User: The target is a bacterial anticodon-binding domain-containing protein: MIEPTFGVERSLLAAVTSAYTEEKVGNESRVVMKFPKNLAPVKIAVFPLLKNKPKLVEKAHEIFNTLKEDYMCEFDDNGNIGKRYRRQDEIGTPYCITIDFDTLDDKTVTVRDRNTMKQERVKITDLKAFFEKSF

The starting design is an 87-residue minibinder: SPRAAAEALALPMLKIAAPLRAELRAKLAKAGSKKDKQQEIFEYRKNLVKKHAELFKKNPKVAKSLQENFSVGELLDIYDKVAARHQ

In silico complex, binder last:
């Protein structure tokens, strides 16, 4: 008997076993699921740098609501930014976007790459093109 | 042996999946729209990945051994056999 959820579970079990990685990062380590991008459950996570800054949170929700029209996205404002990156690494999210105070001035966000852990600033208006090339 | 380790880990993986699958089925039965159902499937997939990552974190040498010794097809065969015995 084949159920829709059994096919998903079976594929996901194999993918997780293959993707599971522990890497050294300075004096610490991280767990990262190195899924092919199309297999990651969350494609893009969106973070306001600080939960208690309404303008950052509002801008982050704006960007989140736009991107979720085309990608499976997650919004996260809990804990410090480093812990949020770790949570996304552990479920294999390829990209994290952070809205910070510079965003309010120059309309750019940081985009963090799961694999390299490197960040670059991207104009909000360029995000669609950025992710179309990335996925 | 690497195969015995794979079989021993497969059962906890299946036991992680069972309650999440039951929760998903209940939520899908109550969901009114295609969008609501897609959201529940998304949360289910995310939670399943998270729980499996936690299992591998507790068993890192086993996780590495599975990666080094088995193809995807071999891992699927092992999981299927353990699933059949567990049912």
């Amino acid at each position: 008997m084949i159920e829709p959820t059994f096919g998903v579970e079976r594929s996901l079990l194999a993918a997780v076993t293959s993707a599971y990685t522990e890497e050294k990062v300075g004096n610490e380590s991280r767990v990262v699921m190195k899924f092919p991008k199309n297999l990651a459950p969350v494609k893009i996570a969106v973070f306001p740098l600080l939960k208690n800054k309404p303008k950052l949170v509002e801008k982050a929700h704006e960007i989140f609501n736009t991107l979720k029209e085309d990608y499976m996205c997650e919004f996260d404002d809990n804990g410090n930014i480093g812990k949020r990156y770790r949570r996304q690494d552990e479920i294999g999210t390829p990209y994290c976007i952070t809205i910070d105070f510079d965003t309010l001035d120059d309309k750019t966000v940081t985009v963090r790459d799961r694999n390299t852990m490197k960040q670059e600033r991207v104009k909000i208006t360029d995000l669609k093109a950025f992710f179309e090339k990335s996925f | 042996s690497p195969r015995a380790a794979a079989e021993a880990l497969a059962l906890p993986m299946l036991k992680i999946a069972a309650p999440l699958r039951a929760e998903l089925r209940a939520k899908l039965a109550k969901a009114g729209s295609k969008k609501d159902k897609q959201q529940e499937i998304f949360e289910y997939r995310k939670n399943l990945v998270k729980k499996h990552a936690e299992l591998f974190k507790k068993n890192p040498k086993v996780a590495k051994s599975l990666q080094e010794n088995f193809s995807v097809g071999e891992l699927l065969d092992i999981y299927d056999k353990v699933a059949a015995r567990h049912q």

Where do they meet?

Expert: The binder's four helices cover a helical stretch of the target from Glu9 to Thr17, nearby Tyr20, and a hydrophobic patch including Phe35, Pro41 and Ile91. Target Glu9, Arg10, Glu74 and Glu90 form salt bridges with the binder. All structures and outcomes here are computed, not measured.

User: Briefly, what does binder Ala63 to Val do to binding?

Expert: It greatly improves predicted binding. Both side chains rest against target Tyr20 from helix 3, but valine's extra methyl groups probably fit the ring more snugly. Binder Gln67 also gains a hydrogen bond to target Ser18's backbone. This candidate becomes the parent sequence, the base for further substitutions.

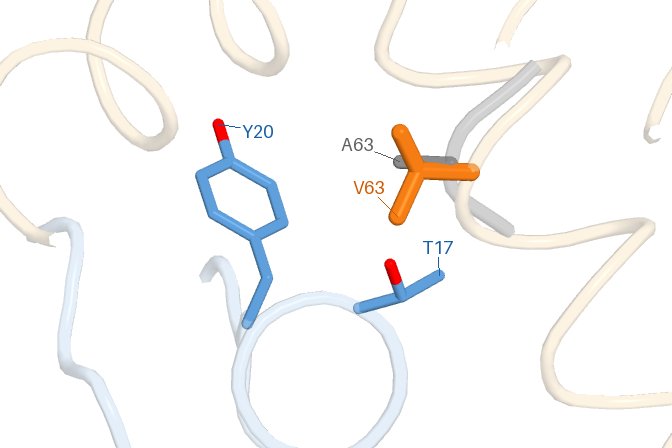
Ala63 to Val, with the old side chain gray, the new one orange, and target Thr17 and Tyr20 blue. Here and below, any dashes link polar atoms that lie close in one sampled model; the description keeps to bonds found in a majority of the models.

User: Does the candidate with Val49 to Trp and Gln67 to Ser show enhanced affinity over the parent sequence?

Expert: No, predicted affinity is sharply diminished. On helix 2, tryptophan keeps target Phe35 and Pro41 but trades Ile91 for Leu12, and the binder shifts position. On helix 3, serine loses glutamine's hydrogen bonds to the target backbone at Thr17, Ser18 and Tyr20. Excess bulk, lost reach or both could be responsible.

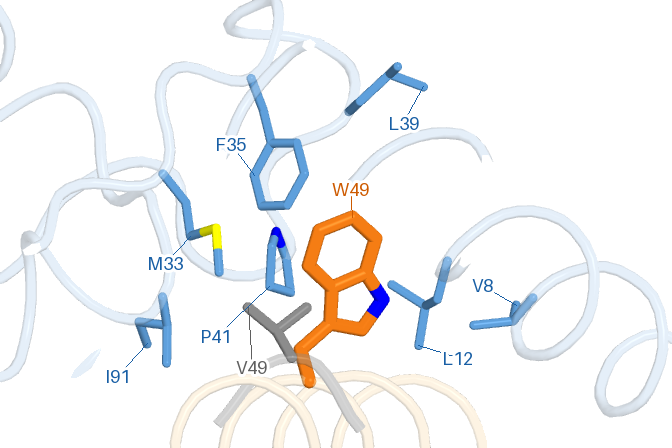
Val49 to Trp among target Leu12, Phe35, Pro41 and Ile91.

User: Should Arg45 to Val be avoided?

Expert: Yes, modelled binding drops. This helix 2 arginine lies against target Leu12 and Pro41 and hydrogen-bonds to the backbone of Leu39. Valine only grazes the surface, so it seems too short.

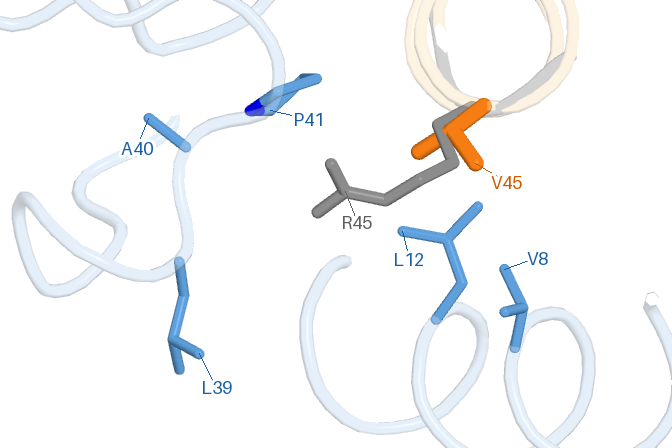
Arg45 to Val near target Leu12, Leu39 and Pro41.

User: Is the effect of Lys37 to Arg on affinity positive, negative, or null?

Expert: Null, as predicted. Neither side chain keeps a stable contact with the target from this part of helix 2.

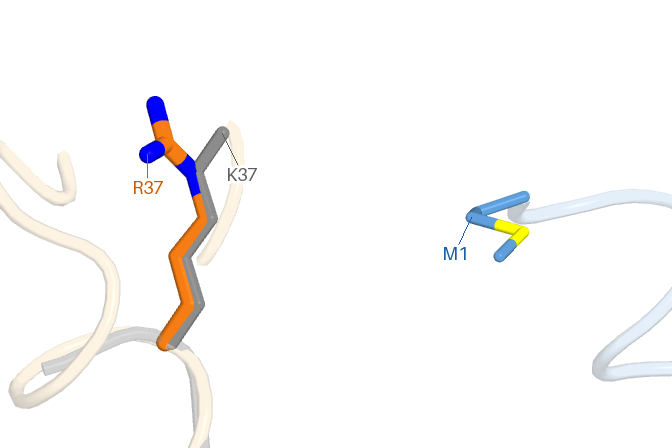
Lys37 to Arg with target Met1.

User: Would the Lys34 to Val candidate bind better or worse than the parent sequence?

Expert: Neither; it is expected to bind about the same. The helix 2 lysine touches target Met1 and valine does not, which suggests that contact is dispensable.

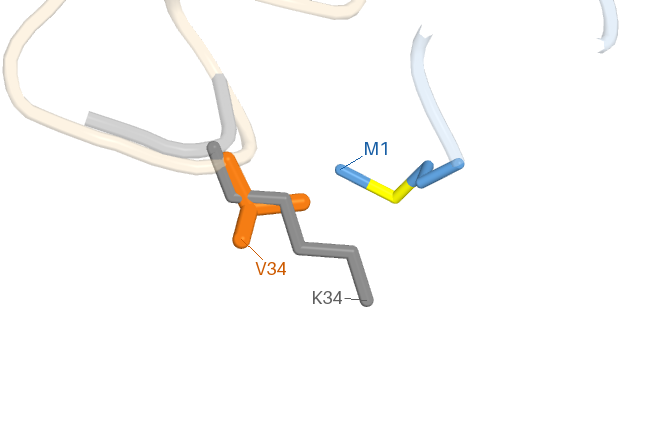
Lys34 to Val with target Met1.

User: Would Phe56 to Asn with Tyr79 to Phe make the binder better?

Expert: Probably not; the prediction is far worse. On helix 2, Phe56 covers target Val16, Thr17 and Tyr20, whereas the small, polar asparagine reaches only Tyr20. On helix 4, phenylalanine keeps target Leu13 and Ala14 but lacks the hydroxyl that bonds to Thr17. Either loss could matter.

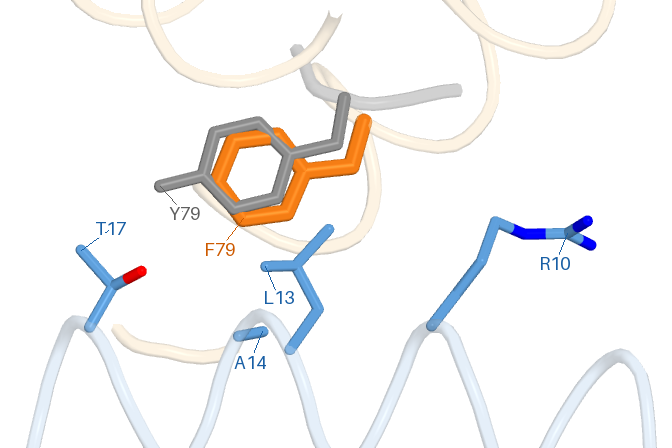
Tyr79 to Phe beside target Leu13, Ala14 and Thr17.

User: Briefly, how do Met13 to Leu and Phe42 to Leu together affect binding?

Expert: They impair predicted binding. On helix 1, leucine only brushes target Leu13, where methionine sits closely. On helix 2, position 42 keeps target Met72 but loses Pro41 and Val42. Both lose hydrophobic contact, and this candidate alone cannot apportion the cost.

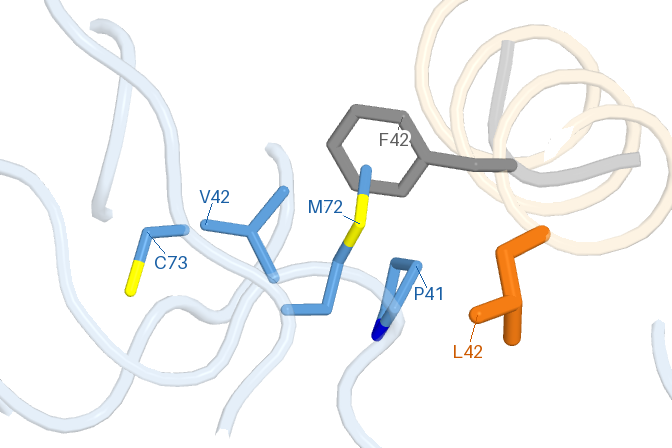
Phe42 to Leu near target Pro41, Val42 and Met72.

User: Does Phe42 to Ile alone enhance affinity over the parent sequence?

Expert: No, computed affinity is comparable. Isoleucine also keeps only target Met72, so the ring's other contacts appear expendable. That hints that Met13 to Leu causes the previous drop, although isoleucine and leucine differ in shape.

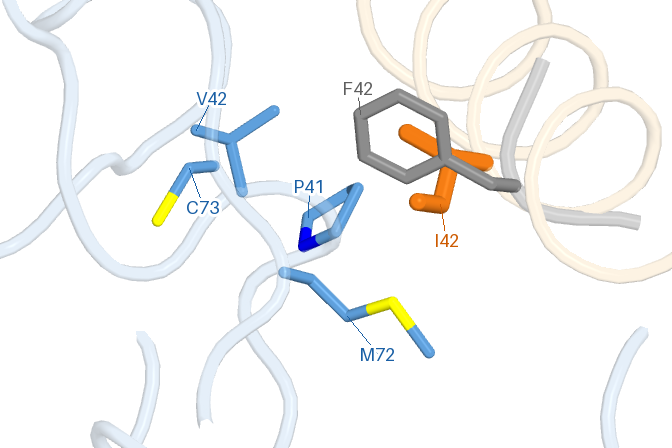
Phe42 to Ile near target Pro41, Val42 and Met72.

User: Should Arg25 to Ile with Ala53 to Val be avoided?

Expert: No, the pair boosts predicted binding. On helix 1, isoleucine meets target Phe6, where arginine has no lasting partner. On helix 2, valine settles against target Met33, which alanine hardly reaches. Added hydrophobic contact at either site may explain the gain. Both join the parent sequence.

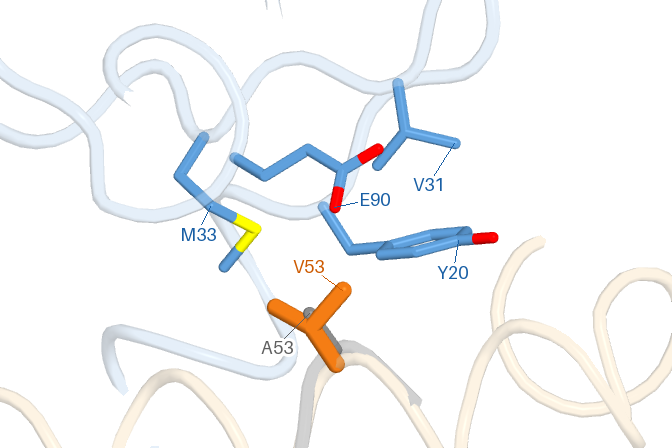
Ala53 to Val among target Tyr20, Val31, Met33 and Glu90.

User: Is the effect of Leu66 to Met with Asp80 to Ser positive, negative, or null?

Expert: Positive for modelled affinity. Methionine on helix 3 touches target Thr17 as leucine does, while serine on helix 4 gives up a salt bridge to target Arg10. These contacts do not explain the gain. Both substitutions are carried forward.

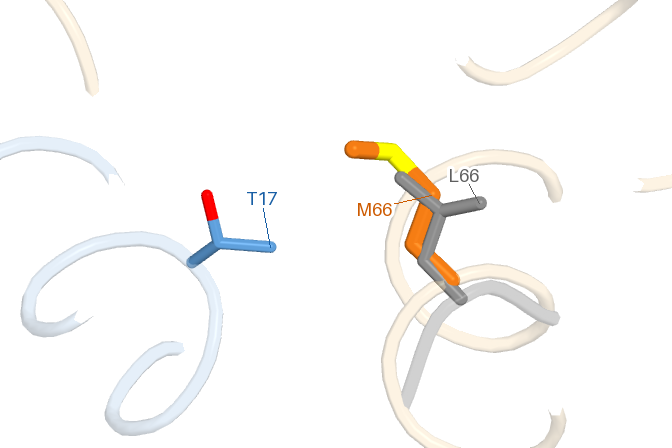
Leu66 to Met beside target Thr17.

User: Would the Leu76 to Met candidate bind better or worse than this parent sequence?

Expert: Neither; the prediction is about the same. This helix 4 position keeps target Arg10 and exchanges Ala14 for Ser11, apparently an even trade. Leucine stays.

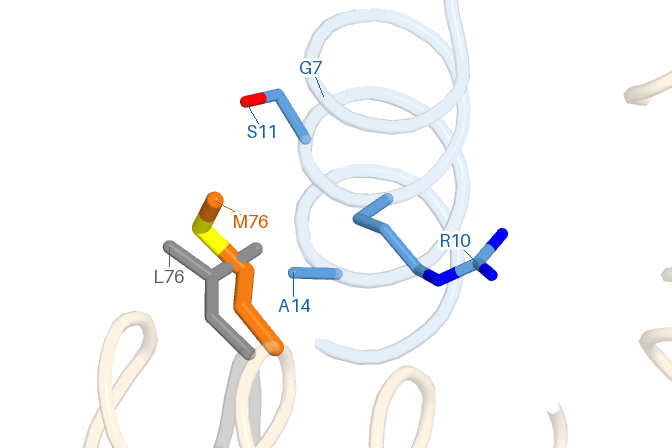
Leu76 to Met near target Arg10, Ser11 and Ala14.

User: Would Arg45 to Phe make the binder better?

Expert: Probably not; predicted binding looks unchanged. The hydrogen bond to target Leu39 goes, but the ring lies against target Leu12, Phe35, Leu39 and Pro41, and a positive charge near target Lys43 is removed. A large side chain may compensate through packing that valine cannot supply. Arginine stays.

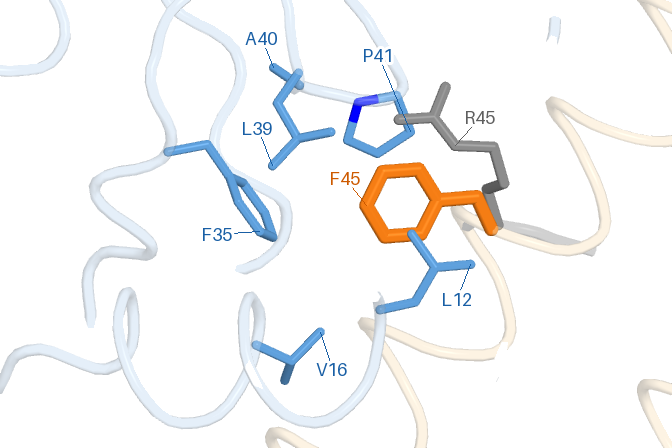
Arg45 to Phe among target Leu12, Phe35, Leu39 and Pro41.

User: Briefly, what do Val49 to Met and Val63 to Met do to binding?

Expert: They severely impair it in the prediction. Position 49 loses target Met33 while adding Val16 and Pro41, and position 63 adds target Thr17 to Tyr20. Touching more residues need not mean fitting better: one or both sites may prefer compact valine.

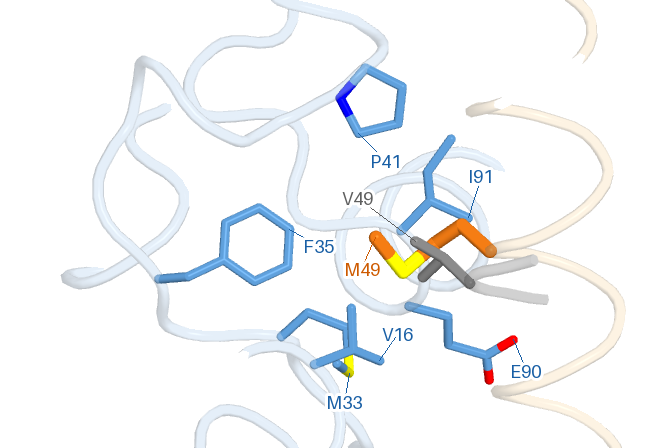
Val49 to Met among target Val16, Met33, Phe35, Pro41 and Ile91.

User: Does the Phe42 to Trp candidate show enhanced affinity?

Expert: No, its predicted affinity is comparable to that of the parent sequence. The larger ring keeps target Pro41 and Met72 and loses Val42, again suggesting a tolerant position.

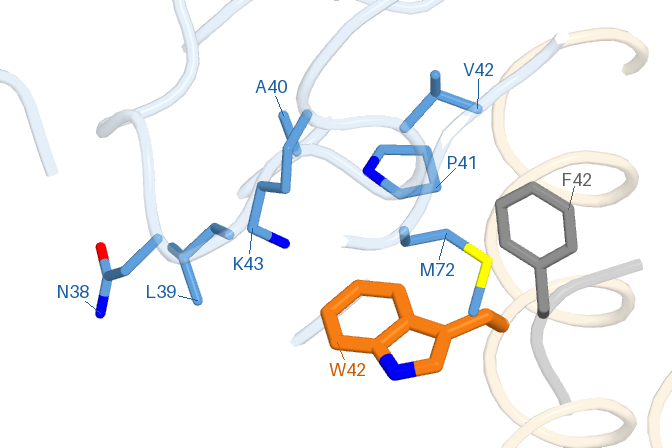
Phe42 to Trp near target Pro41, Val42 and Met72.

User: Should Val49 to Asp with Leu75 to Asp be avoided?

Expert: Yes, computed binding drops steeply. Position 49 keeps target Phe35 but loses Met33 and Ile91, and position 75 on helix 4 lets go of target Thr17. Burying a carboxylate among hydrophobic residues is generally costly, which may apply here, though neither substitution is isolated.

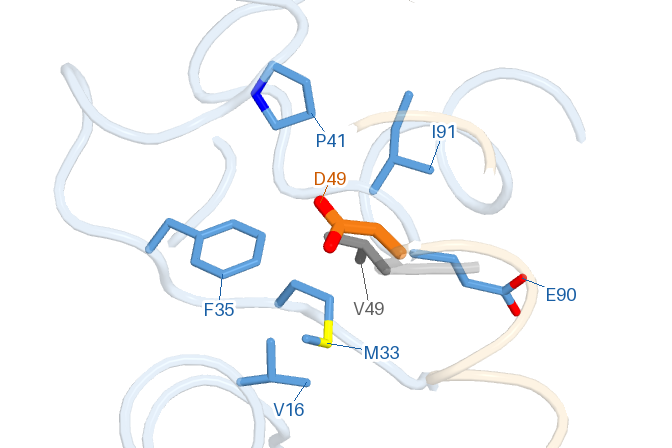
Val49 to Asp among target Met33, Phe35 and Ile91.

User: Is the effect of Phe42 to Met with Arg45 to Tyr positive, negative, or null?

Expert: Null for predicted affinity. Methionine keeps only target Met72. Tyrosine lies against target Leu12, Leu39 and Pro41 and preserves the hydrogen bond to Leu39's backbone, consistent with position 45 needing reach more than charge. Neither is kept.

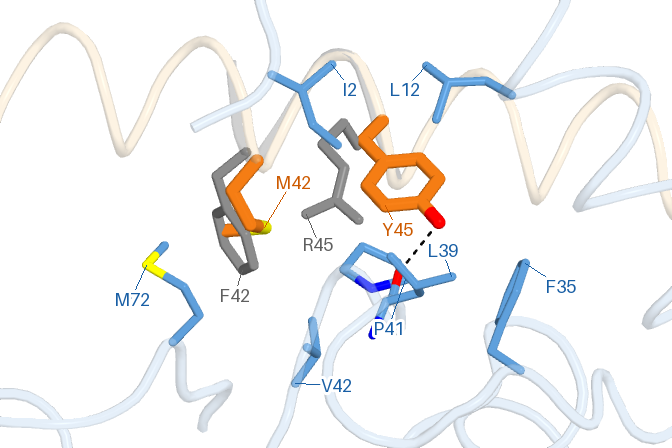
Arg45 to Tyr and Phe42 to Met with target Leu12, Leu39, Pro41 and Met72.

User: Would a candidate with Ile25 to Tyr and Leu28 to Lys bind better or worse than the parent sequence?

Expert: Neither; modelled binding is about the same. In this parent sequence, Ile25 no longer holds a consistent contact, and tyrosine only skims target Pro4. Lysine loses leucine's faint touch on target Glu3 and Pro4. Both helix 1 positions seem peripheral.

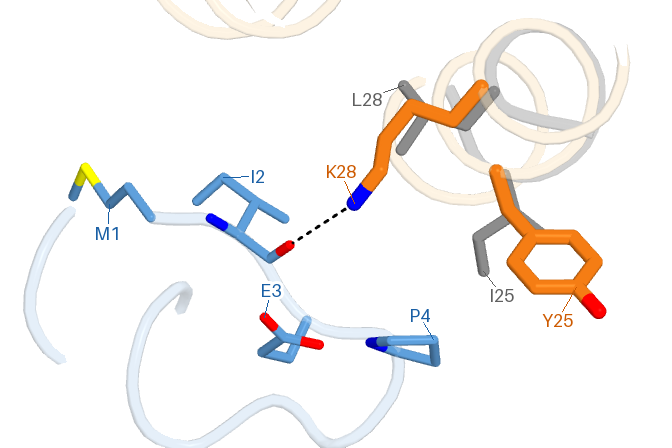
Leu28 to Lys and Ile25 to Tyr near target Glu3 and Pro4.

User: Would Met13 to Tyr make the binder better?

Expert: Probably not; predicted binding looks far worse. Tyrosine still meets target Leu13, but binder Leu48 loses that same residue and binder Ala17 loses target Glu9. Despite some new contacts elsewhere, the rigid ring may disturb packing that flexible methionine allows.

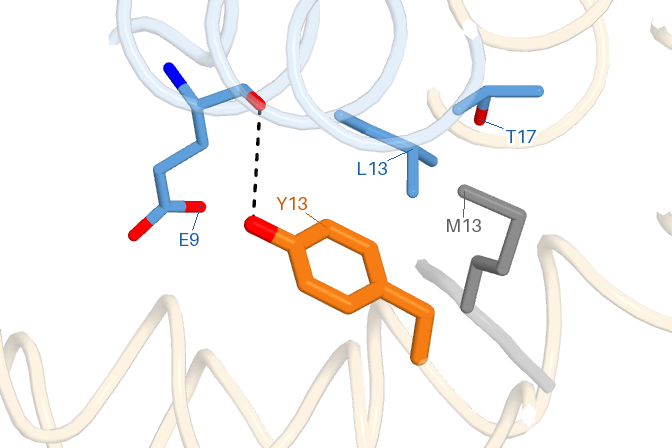
Met13 to Tyr near target Glu9, Leu13 and Thr17.

User: Which candidate is best overall?

Expert: The one combining Arg25 to Ile, Ala53 to Val, Ala63 to Val, Leu66 to Met and Asp80 to Ser. It is predicted to bind far better than the start, with a confidently modelled interface.

Its sequence is: SPRAAAEALALPMLKIAAPLRAELIAKLAKAGSKKDKQQEIFEYRKNLVKKHVELFKKNPKVVKSMQENFSVGELLDIYSKVAARHQ

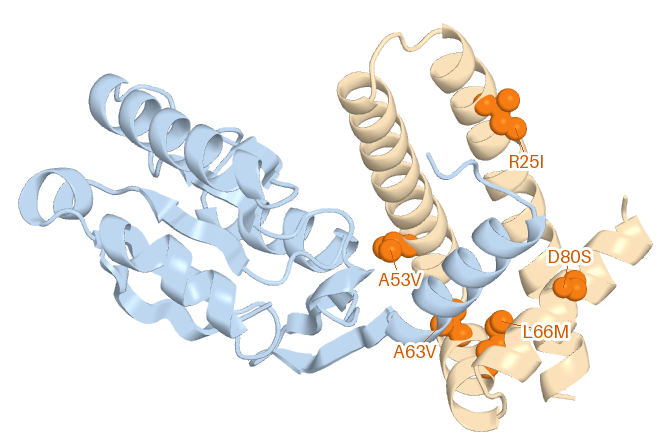
The final complex, with the target pale blue, the binder pale orange, and side chains that differ from the start as orange spheres.

User: What does this target want from a binder?

Expert: The predictions favor closely fitted hydrophobic side chains. The clearest case is binder Val63 against target Tyr20. They also favor flexible Met13 against target Leu13, and a long or aromatic residue at position 45 reaching target Leu39 and Pro41.

Paired substitutions give less certain support for compact Val49 and Val53 around target Met33, aromatic Phe56 over target Val16 and Tyr20, Leu75 against target Thr17, and hydrogen bonds from binder Gln67 and Tyr79. Binder Ile25, Met66 and Ser80 are likewise favored only as members of pairs. Position 42 accepts several hydrophobic shapes, and the substitutions at 34, 37 and 76 matter little.

The predictions argue against valine at 45 and tyrosine at 13. More tentatively, they disfavor bulk or charge at 49, leucine at 13, and small polar or acidic replacements at 56, 67 and 75.